Biochemist: The target is a DUF433 domain-containing protein from Terriglobia, or possibly one domain of it: MADLPTNEYVEIREGSYYFIVGTRIGLDVLVYAYRRGKTPEALLEAYPSIGSLAKVHGVIAFILEHPQAVESYLRELDALWDKFRKEHPIPDDMMERFRRTQEELARRSA

The starting binder is a nanobody: EVQLVESGGGLVQTGDSLRLSCAASGSISSGYPMAWFRQAPGKQRELVARVYYDGSTDYADFAKVRFTISRDTAKQTVYLQMSSLRPEDTAVYYCAVRKGLKIYWGQGTQVTVSS

A model of the two together, with the target as the first chain:
Amino acid sequence: MADLPTNEYVEIREGSYYFIVGTRIGLDVLVYAYRRGKTPEALLEAYPSIGSLAKVHGVIAFILEHPQAVESYLRELDALWDKFRKEHPIPDDMMERFRRTQEELARRSA
Amino acid sequence: EVQLVESGGGLVQTGDSLRLSCAASGSISSGYPMAWFRQAPGKQRELVARVYYDGSTDYADFAKVRFTISRDTAKQTVYLQMSSLRPEDTAVYYCAVRKGLKIYWGQGTQVTVSS
Repeated sequence: MADLPTNEYVEIREGSYYFIVGTRIGLDVLVYAYRRGKTPEALLEAYPSIGSLAKVHGVIAFILEHPQAVESYLRELDALWDKFRKEHPIPDDMMERFRRTQEELARRSA
Repeated sequence: EVQLVESGGGLVQTGDSLRLSCAASGSISSGYPMAWFRQAPGKQRELVARVYYDGSTDYADFAKVRFTISRDTAKQTVYLQMSSLRPEDTAVYYCAVRKGLKIYWGQGTQVTVSS
């Protein structure tokens, strides 16, 4: 778990995922939108469930206060790609077809 | 909730280029990162490239020179432009999106590169 705290604008729900309080918007979504260069006004327009510019600024302040912890959090979210890739393996029949194709191509090249 | 459909795979020759597309359907926020992975027979699924909403990208070492990931948020589509293809690029290529703590995967598109 990253060393990222919580406050009146950012909370943990559903395990270890950070949400903007009172919304279904993930903290990571707002971090990337902010880094894309969206103004606080544009952020509120894009994510109206945040409800106010004050809350948008509160989340931005949280992000700027904890830059290293936010980066660690984002890296842990990226690690989920490796964890969940095993839930969707290549079907065995497709893997066998690839193997046969590669063997046939290798025989033709030999 | 999220549906991903890859296209553009096929059989090509060494040196060829190929463009993979992944169309997202359903309700997708444009704020979530998307990625291409690949899996060759007998190998583990591996990252090819990721693209984030802020426009930043992350590539595996083998892909840094020859492959380009891009995203059209208006069309909810992510692309993988592959060039100078080699037989070792043969794999099933999967589109994926991370929404919250969950990864949604497409069904995959098969790319075979012959000598």

Where does it sit?

Structural biologist: On a mostly helical surface. Its CDR loops and framework surround target Trp81, and the framework extends past target Arg85 to Phe98. All structures and binding outcomes here are computed, not measured.

Biochemist: Each trial starts from the best design so far, the parent. Take Ile28 to Thr, at a CDR1 position without steady target contact. Which binds more tightly, variant or parent?

Structural biologist: Neither; they are predicted to be equivalent. Threonine finds no steady contact either, which probably explains it. Ile28 stays.

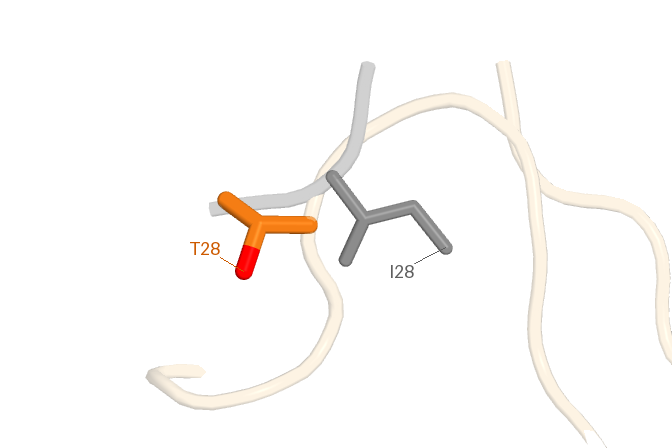
Ile28 to Thr, with the old side chain gray and the new orange; target residues, blue in close-ups, are too distant to appear. In every panel, a dashed line is a polar contact in that particular model; only those that persist from model to model count as bonds in the text.

Biochemist: Next come Ser29 to Gly, Tyr32 to Lys, Gly100 to Val and Leu101 to Phe. Binder Ser29 grazes target Val29, and binder Tyr32 rests on it. In CDR3, Gly100 skims target Tyr17 and Leu80, while Leu101 packs against both. Good idea or bad?

Structural biologist: Bad; predicted binding drops sharply. No reliable pose emerges, so contacts cannot tell us which mutation is responsible.

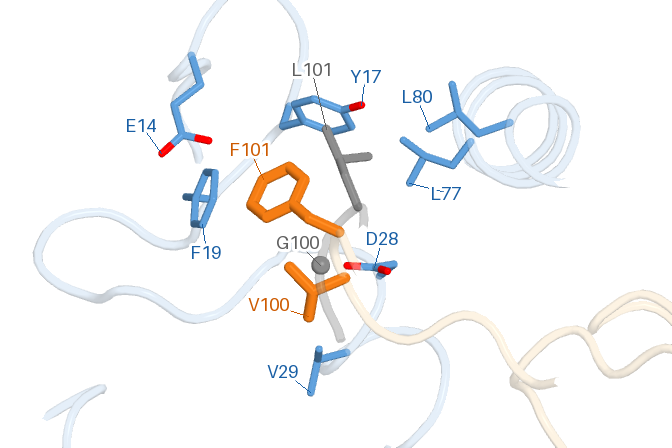
Leu101 to Phe and Gly100 to Val, near target Tyr17, Phe19 and Leu80.

Biochemist: Consider Ile28 to Val, Tyr52 to Asn, Leu101 to Tyr and Ile103 to Lys. Tyr52, in CDR2, touches target Tyr32 and hydrogen-bonds to Asp78; Ile103, in CDR3, contacts target Leu80, Trp81 and Phe84. If built, would this beat the parent?

Structural biologist: Probably not; it is predicted to fall short. Tyr101 adds contacts with target Ser16 and Leu77, and Lys103 forms a salt bridge with target Glu87. But Asn52 disengages, and Lys103 leaves target Leu80 and Trp81. Those losses may outweigh the gains.

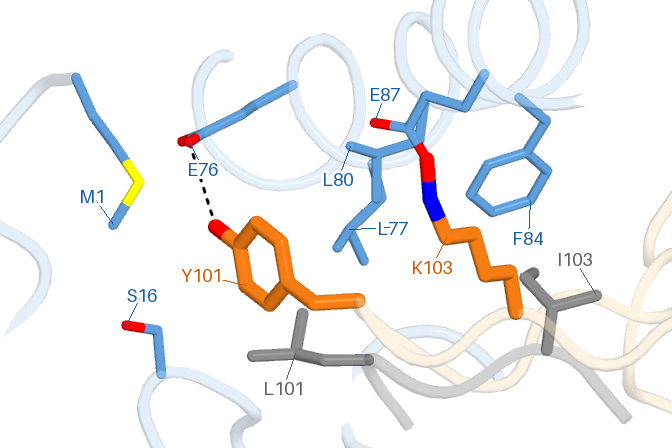
Leu101 to Tyr and Ile103 to Lys, near target Leu80, Phe84 and Glu87.

Biochemist: Would Gly100 to Arg alone, replacing that faint touch on target Tyr17 and Leu80, bind better or worse?

Structural biologist: Better, by prediction. Arg100 lies against target Tyr17 and Phe19 and hydrogen-bonds to the backbone of target Arg24. Its long side chain probably covers aromatic surface that glycine cannot reach, offsetting the nearby positive charge of Arg24. This becomes the parent.

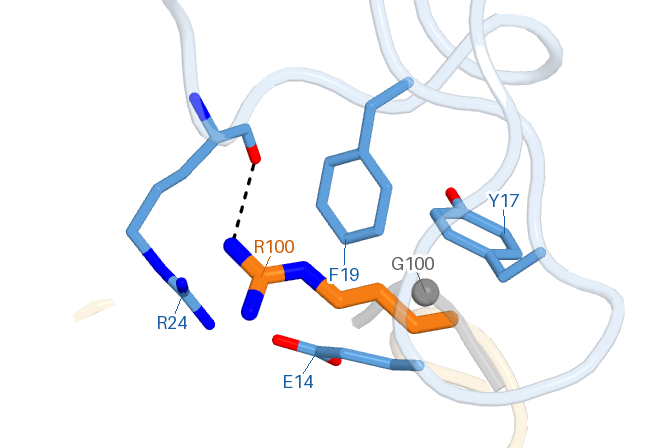
Gly100 to Arg, near target Tyr17, Phe19 and Arg24.

Biochemist: Characterise Tyr52 to Asn, Arg98 to Pro, Arg100 to Gly and Leu101 to Ser. Arg98, in CDR3, pairs with target Asp28 and lies against Leu77, Leu80 and Trp81.

Structural biologist: Greatly impaired predicted binding, with no dependable pose. Removing a salt bridge and several large side chains could strip both loops of their hold, and proline may distort CDR3.

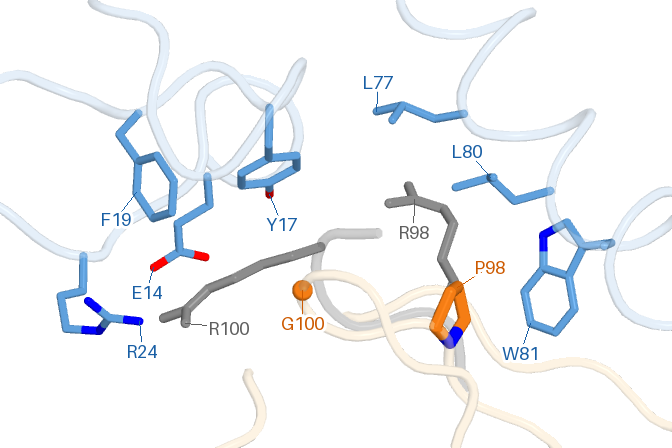
Arg98 to Pro and Arg100 to Gly, overlaid on the parent's pose near target Tyr17, Arg24 and Trp81.

Biochemist: Compare binder Tyr32 to Phe, at the contact with target Val29, against the parent. Which binds more tightly?

Structural biologist: They look equivalent in the prediction. Phe32 has no steady contact, and CDR2 trades interactions: Arg50 pairs with target Asp78, while Tyr53 shifts its hydrogen bonding from target Arg36 to Asp28. These changes may cancel. The parent keeps its tyrosine.

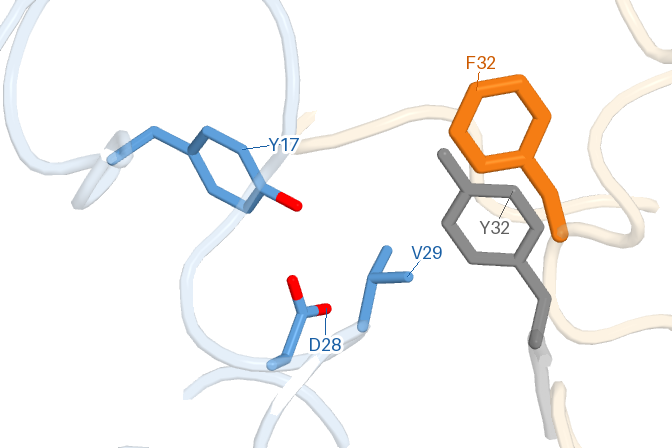
Binder Tyr32 to Phe, near target Tyr17, Asp28 and Val29.

Biochemist: How about Tyr52 to Asn, Tyr53 to Ser, Arg98 to Lys and Arg100 to Gly? Tyr53 contacts target Tyr32, Ala33, Arg36 and Lys38, with a backbone hydrogen bond to Arg36. Good idea or bad?

Structural biologist: Bad; computed binding falls steeply, and the pose is uncertain. Lysine keeps the charge at position 98, but that appears insufficient when three other contacting side chains shrink.

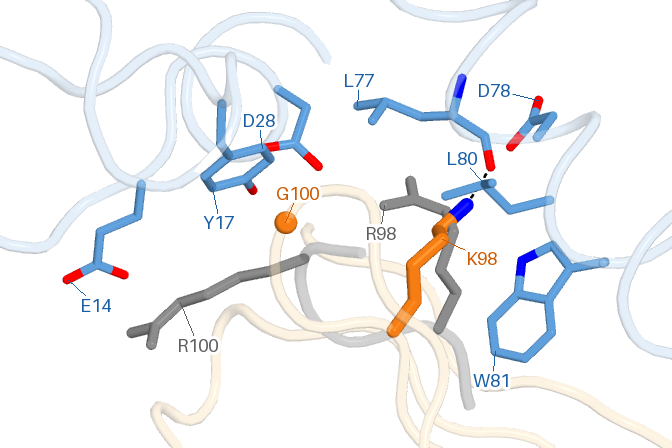
Arg98 to Lys and Arg100 to Gly, near target Tyr17, Asp28 and Trp81.

Biochemist: Suppose Arg50 to Asn, Tyr53 to His, Arg98 to Leu and Leu101 to Phe were built together. Arg50, in CDR2, leans on target Trp81. Would that beat the parent?

Structural biologist: Probably not; it is predicted to fall far short, without a convincing placement. Leucine cannot form the salt bridge to target Asp28, which is one possible cause among the four mutations.

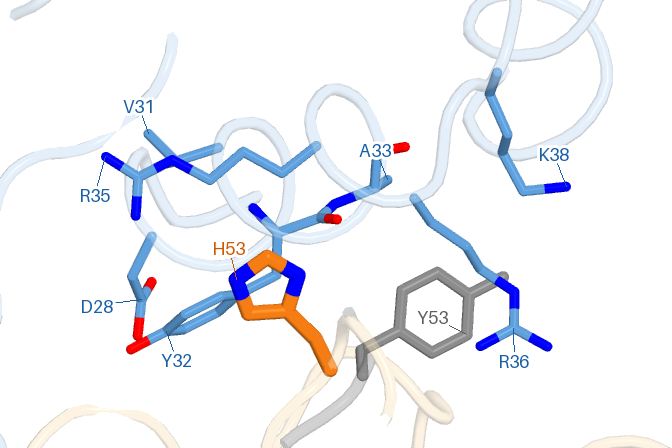
Tyr53 to His, overlaid on the parent's pose near target Tyr32, Ala33 and Arg36.

Biochemist: Now Arg50 to Thr, Tyr52 to Arg, Asp54 to Asn and Arg98 to Leu. Asp54, in CDR2, touches target Tyr32 and Arg35. Better or worse?

Structural biologist: Far worse in the prediction, and no pose is trustworthy. Every mutation alters a charge, so the loops may no longer complement the target's acidic and basic groups.

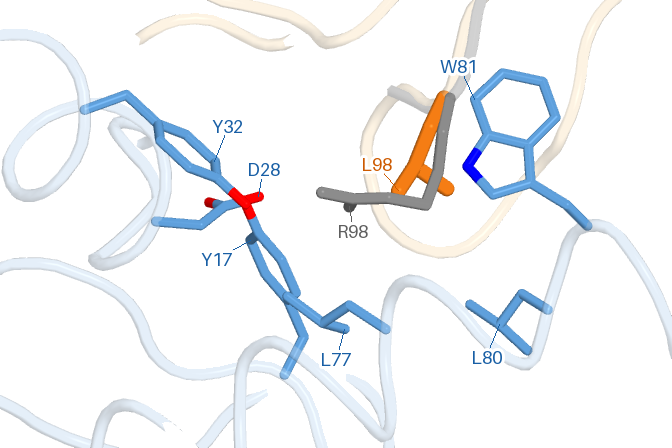
Arg98 to Leu, overlaid on the parent's pose near target Asp28, Leu77 and Trp81.

Biochemist: Characterise Ser29 to Phe, Arg50 to Lys, Tyr53 to Ser and Ile103 to Val. In this parent, Ser29 has no steady contact, Arg50 meets target Trp81, Tyr53 lies around target Arg36, and Ile103 touches target Trp81 and Phe84.

Structural biologist: Improved predicted binding, so all four carry forward. Lys50 keeps target Trp81 and adds a salt bridge to Asp78. Val103 retains both aromatic contacts, Phe29 has no steady partner, and Ser53 only brushes target Tyr32 and Arg36. Nearby, binder Asp54 gains a backbone hydrogen bond to target Arg36, and binder Lys102 reaches target Phe84. Charge pairing and a resettled CDR2 may help, but no mutation can be credited alone.

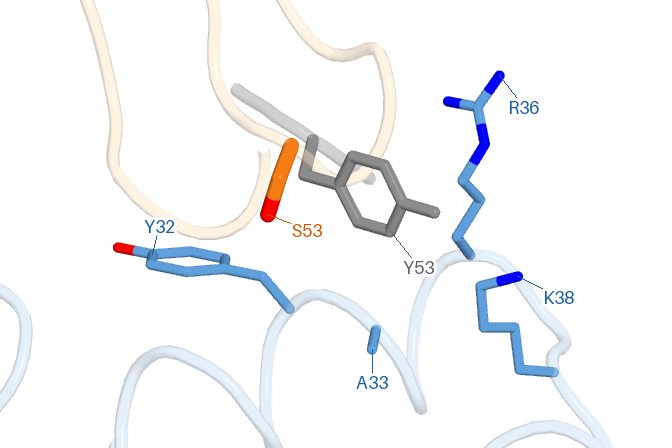
Tyr53 to Ser, near target Tyr32, Ala33, Arg36 and Lys38.

Biochemist: Tyr52 to Arg replaces the residue that touches target Tyr32 and hydrogen-bonds to Asp78. Which binds more tightly, this variant or the new parent?

Structural biologist: The parent is predicted to. Arg52 still touches target Tyr32 and forms a salt bridge with Asp78, but binder Lys50 loses target Trp81, binder Asp54 loses its hydrogen bond, and binder Lys102 leaves target Phe84. A second positive charge beside Lys50 may unsettle the fit.

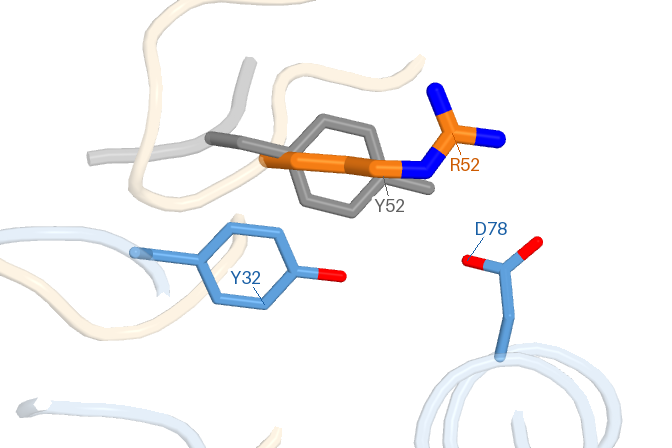
Tyr52 to Arg, near target Tyr32 and Asp78.

Biochemist: Take Pro33 to Trp, Lys50 to Arg, Asp54 to Ser and Leu101 to Ile. Pro33, in CDR1, sits against target Trp81, as Lys50 does. Good idea or bad?

Structural biologist: Bad; modelled binding drops a long way, with no settled pose. A bulky tryptophan might crowd target Trp81, though the other mutations could matter as much.

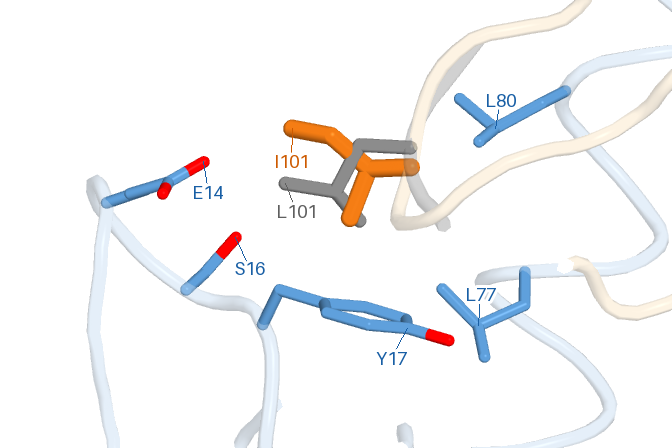
Leu101 to Ile, near target Tyr17, Leu77 and Leu80.

Biochemist: Would Lys50 to Arg, Arg100 to Gly, Leu101 to Arg and Val103 to Pro beat the parent? Those CDR3 residues cover target Tyr17, Phe19, Leu80, Trp81 and Phe84.

Structural biologist: Probably not; the prediction puts it far behind. Arg101 hydrogen-bonds to the backbone of target Gly15 and Ser16. However, Arg50 lacks the bridge to target Asp78, Gly100 gives up target Phe19 and Arg24, and Pro103 leaves target Trp81. The new bonds apparently cannot repay those losses.

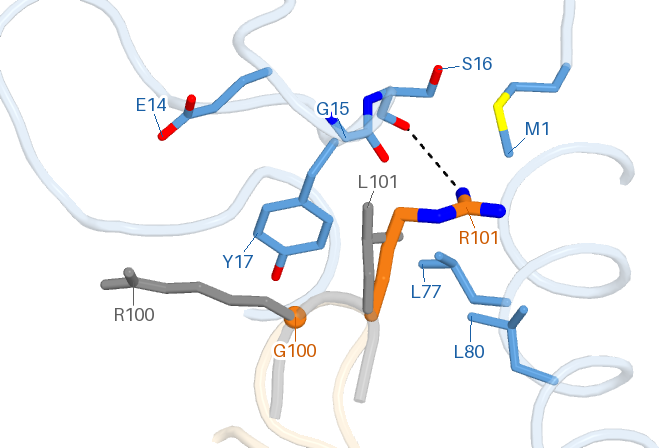
Leu101 to Arg and Arg100 to Gly, near target Gly15, Ser16 and Tyr17.

Biochemist: What about Tyr52 to Lys, Val97 to Phe, Arg100 to Tyr and Leu101 to Tyr? Val97, in CDR3, only grazes target Trp81. Better or worse?

Structural biologist: Much worse, as modelled. Phe97 adds little, while Tyr101 hydrogen-bonds to target Glu76 but leaves Tyr17. Tyr100 covers target Tyr17 and Phe19 without bonding to Arg24, and Lys52 makes no bond to target Asp78. Framework Gln44 also loses its bond to target Arg85. Extra aromatic bulk seems a poor substitute for these polar contacts.

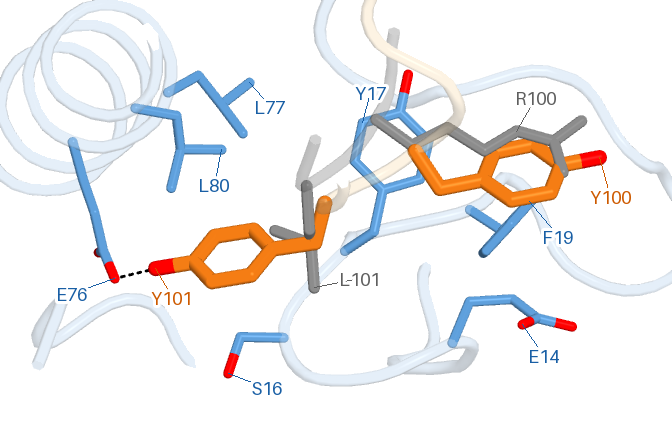
Leu101 to Tyr and Arg100 to Tyr, near target Tyr17, Phe19 and Glu76.

Biochemist: Characterise Gly31 to Leu, Ser53 to Thr, Leu101 to Tyr and Val103 to Thr. Gly31, in CDR1, lightly touches target Val29, Tyr32 and Tyr47.

Structural biologist: Severely impaired predicted binding, with no reliable pose to explain it. Leucine may not fit where glycine does, and Thr103 would bring a hydroxyl to a hydrophobic contact.

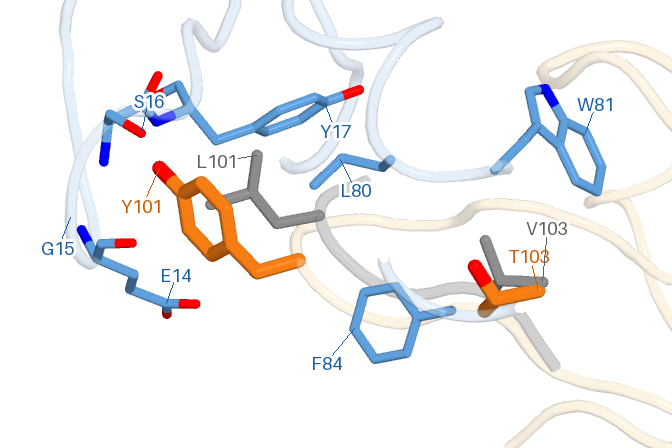
Leu101 to Tyr and Val103 to Thr, overlaid on the parent's pose near target Tyr17, Trp81 and Phe84.

Biochemist: Ser53 to Tyr restores the original residue where serine brushes target Tyr32 and Arg36. Which binds more tightly?

Structural biologist: The parent, by a wide predicted margin. Tyr53 does not recover its earlier contacts and merely grazes target Tyr47. Binder Tyr32 leaves target Val29, binder Asp54 leaves target Tyr32, and binder Arg100 loses its bond to target Arg24. Since tyrosine packs well in earlier parents, its fit probably depends on the surrounding sequence.

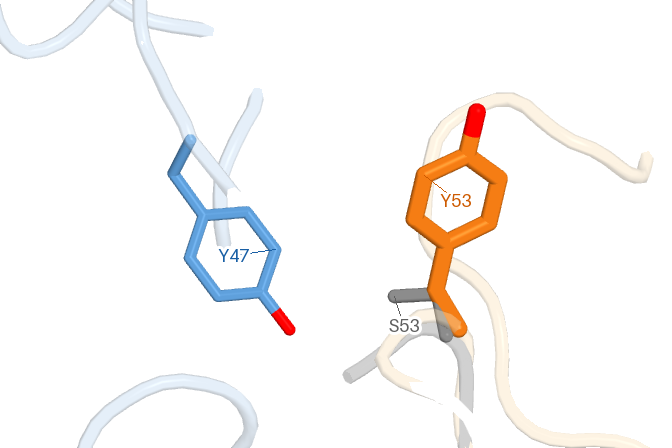
Ser53 to Tyr near target Tyr47, with the parent overlaid on the variant's pose.

Biochemist: Which design is best overall?

Structural biologist: The one carrying Ser29 to Phe, Arg50 to Lys, Tyr53 to Ser, Gly100 to Arg and Ile103 to Val. It has a confidently modelled interface and is predicted to bind far better than the start: EVQLVESGGGLVQTGDSLRLSCAASGSIFSGYPMAWFRQAPGKQRELVAKVYSDGSTDYADFAKVRFTISRDTAKQTVYLQMSSLRPEDTAVYYCAVRKRLKVYWGQGTQVTVSS

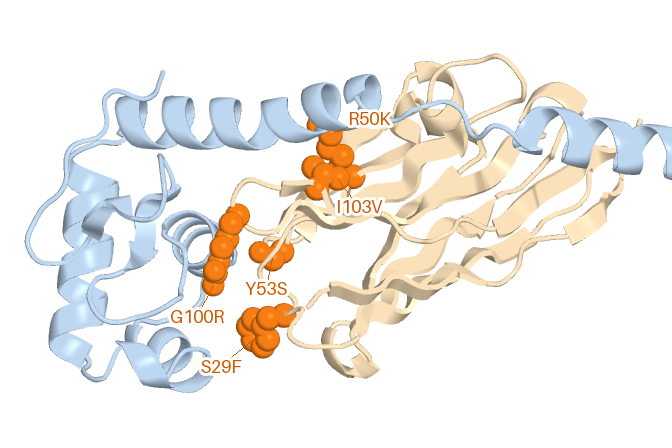
The final complex, with the target pale blue, the binder pale orange and side chains that differ from the start as orange spheres.

Biochemist: What does this target want from a binder?

Structural biologist: The predictions favor close packing around target Trp81, bordered by specific polar contacts. Binder Pro33, Ala35, Phe37, Ala96 and a compact hydrophobic Val103 enclose that tryptophan. Framework Gln44, Arg45 and Trp105 hold the region of target Arg85 and His88, though no trial varies them.

In CDR3, they favor arginine at 100, reaching target Tyr17, Phe19 and the Arg24 backbone; this is the only gain traced to a single mutation. They also favor keeping Arg98 opposite target Asp28 and Leu101 against target Tyr17 and Leu80, although those positions change only in combinations. In CDR2, they favor Lys50 and Tyr52 sharing target Asp78, Asp54 beside target Arg36 and, in this setting, a small serine at 53.

They argue against arginine at binder position 52, against returning tyrosine to 53 in the final sequence, and against giving up established packing for an extra salt bridge or hydrogen bond.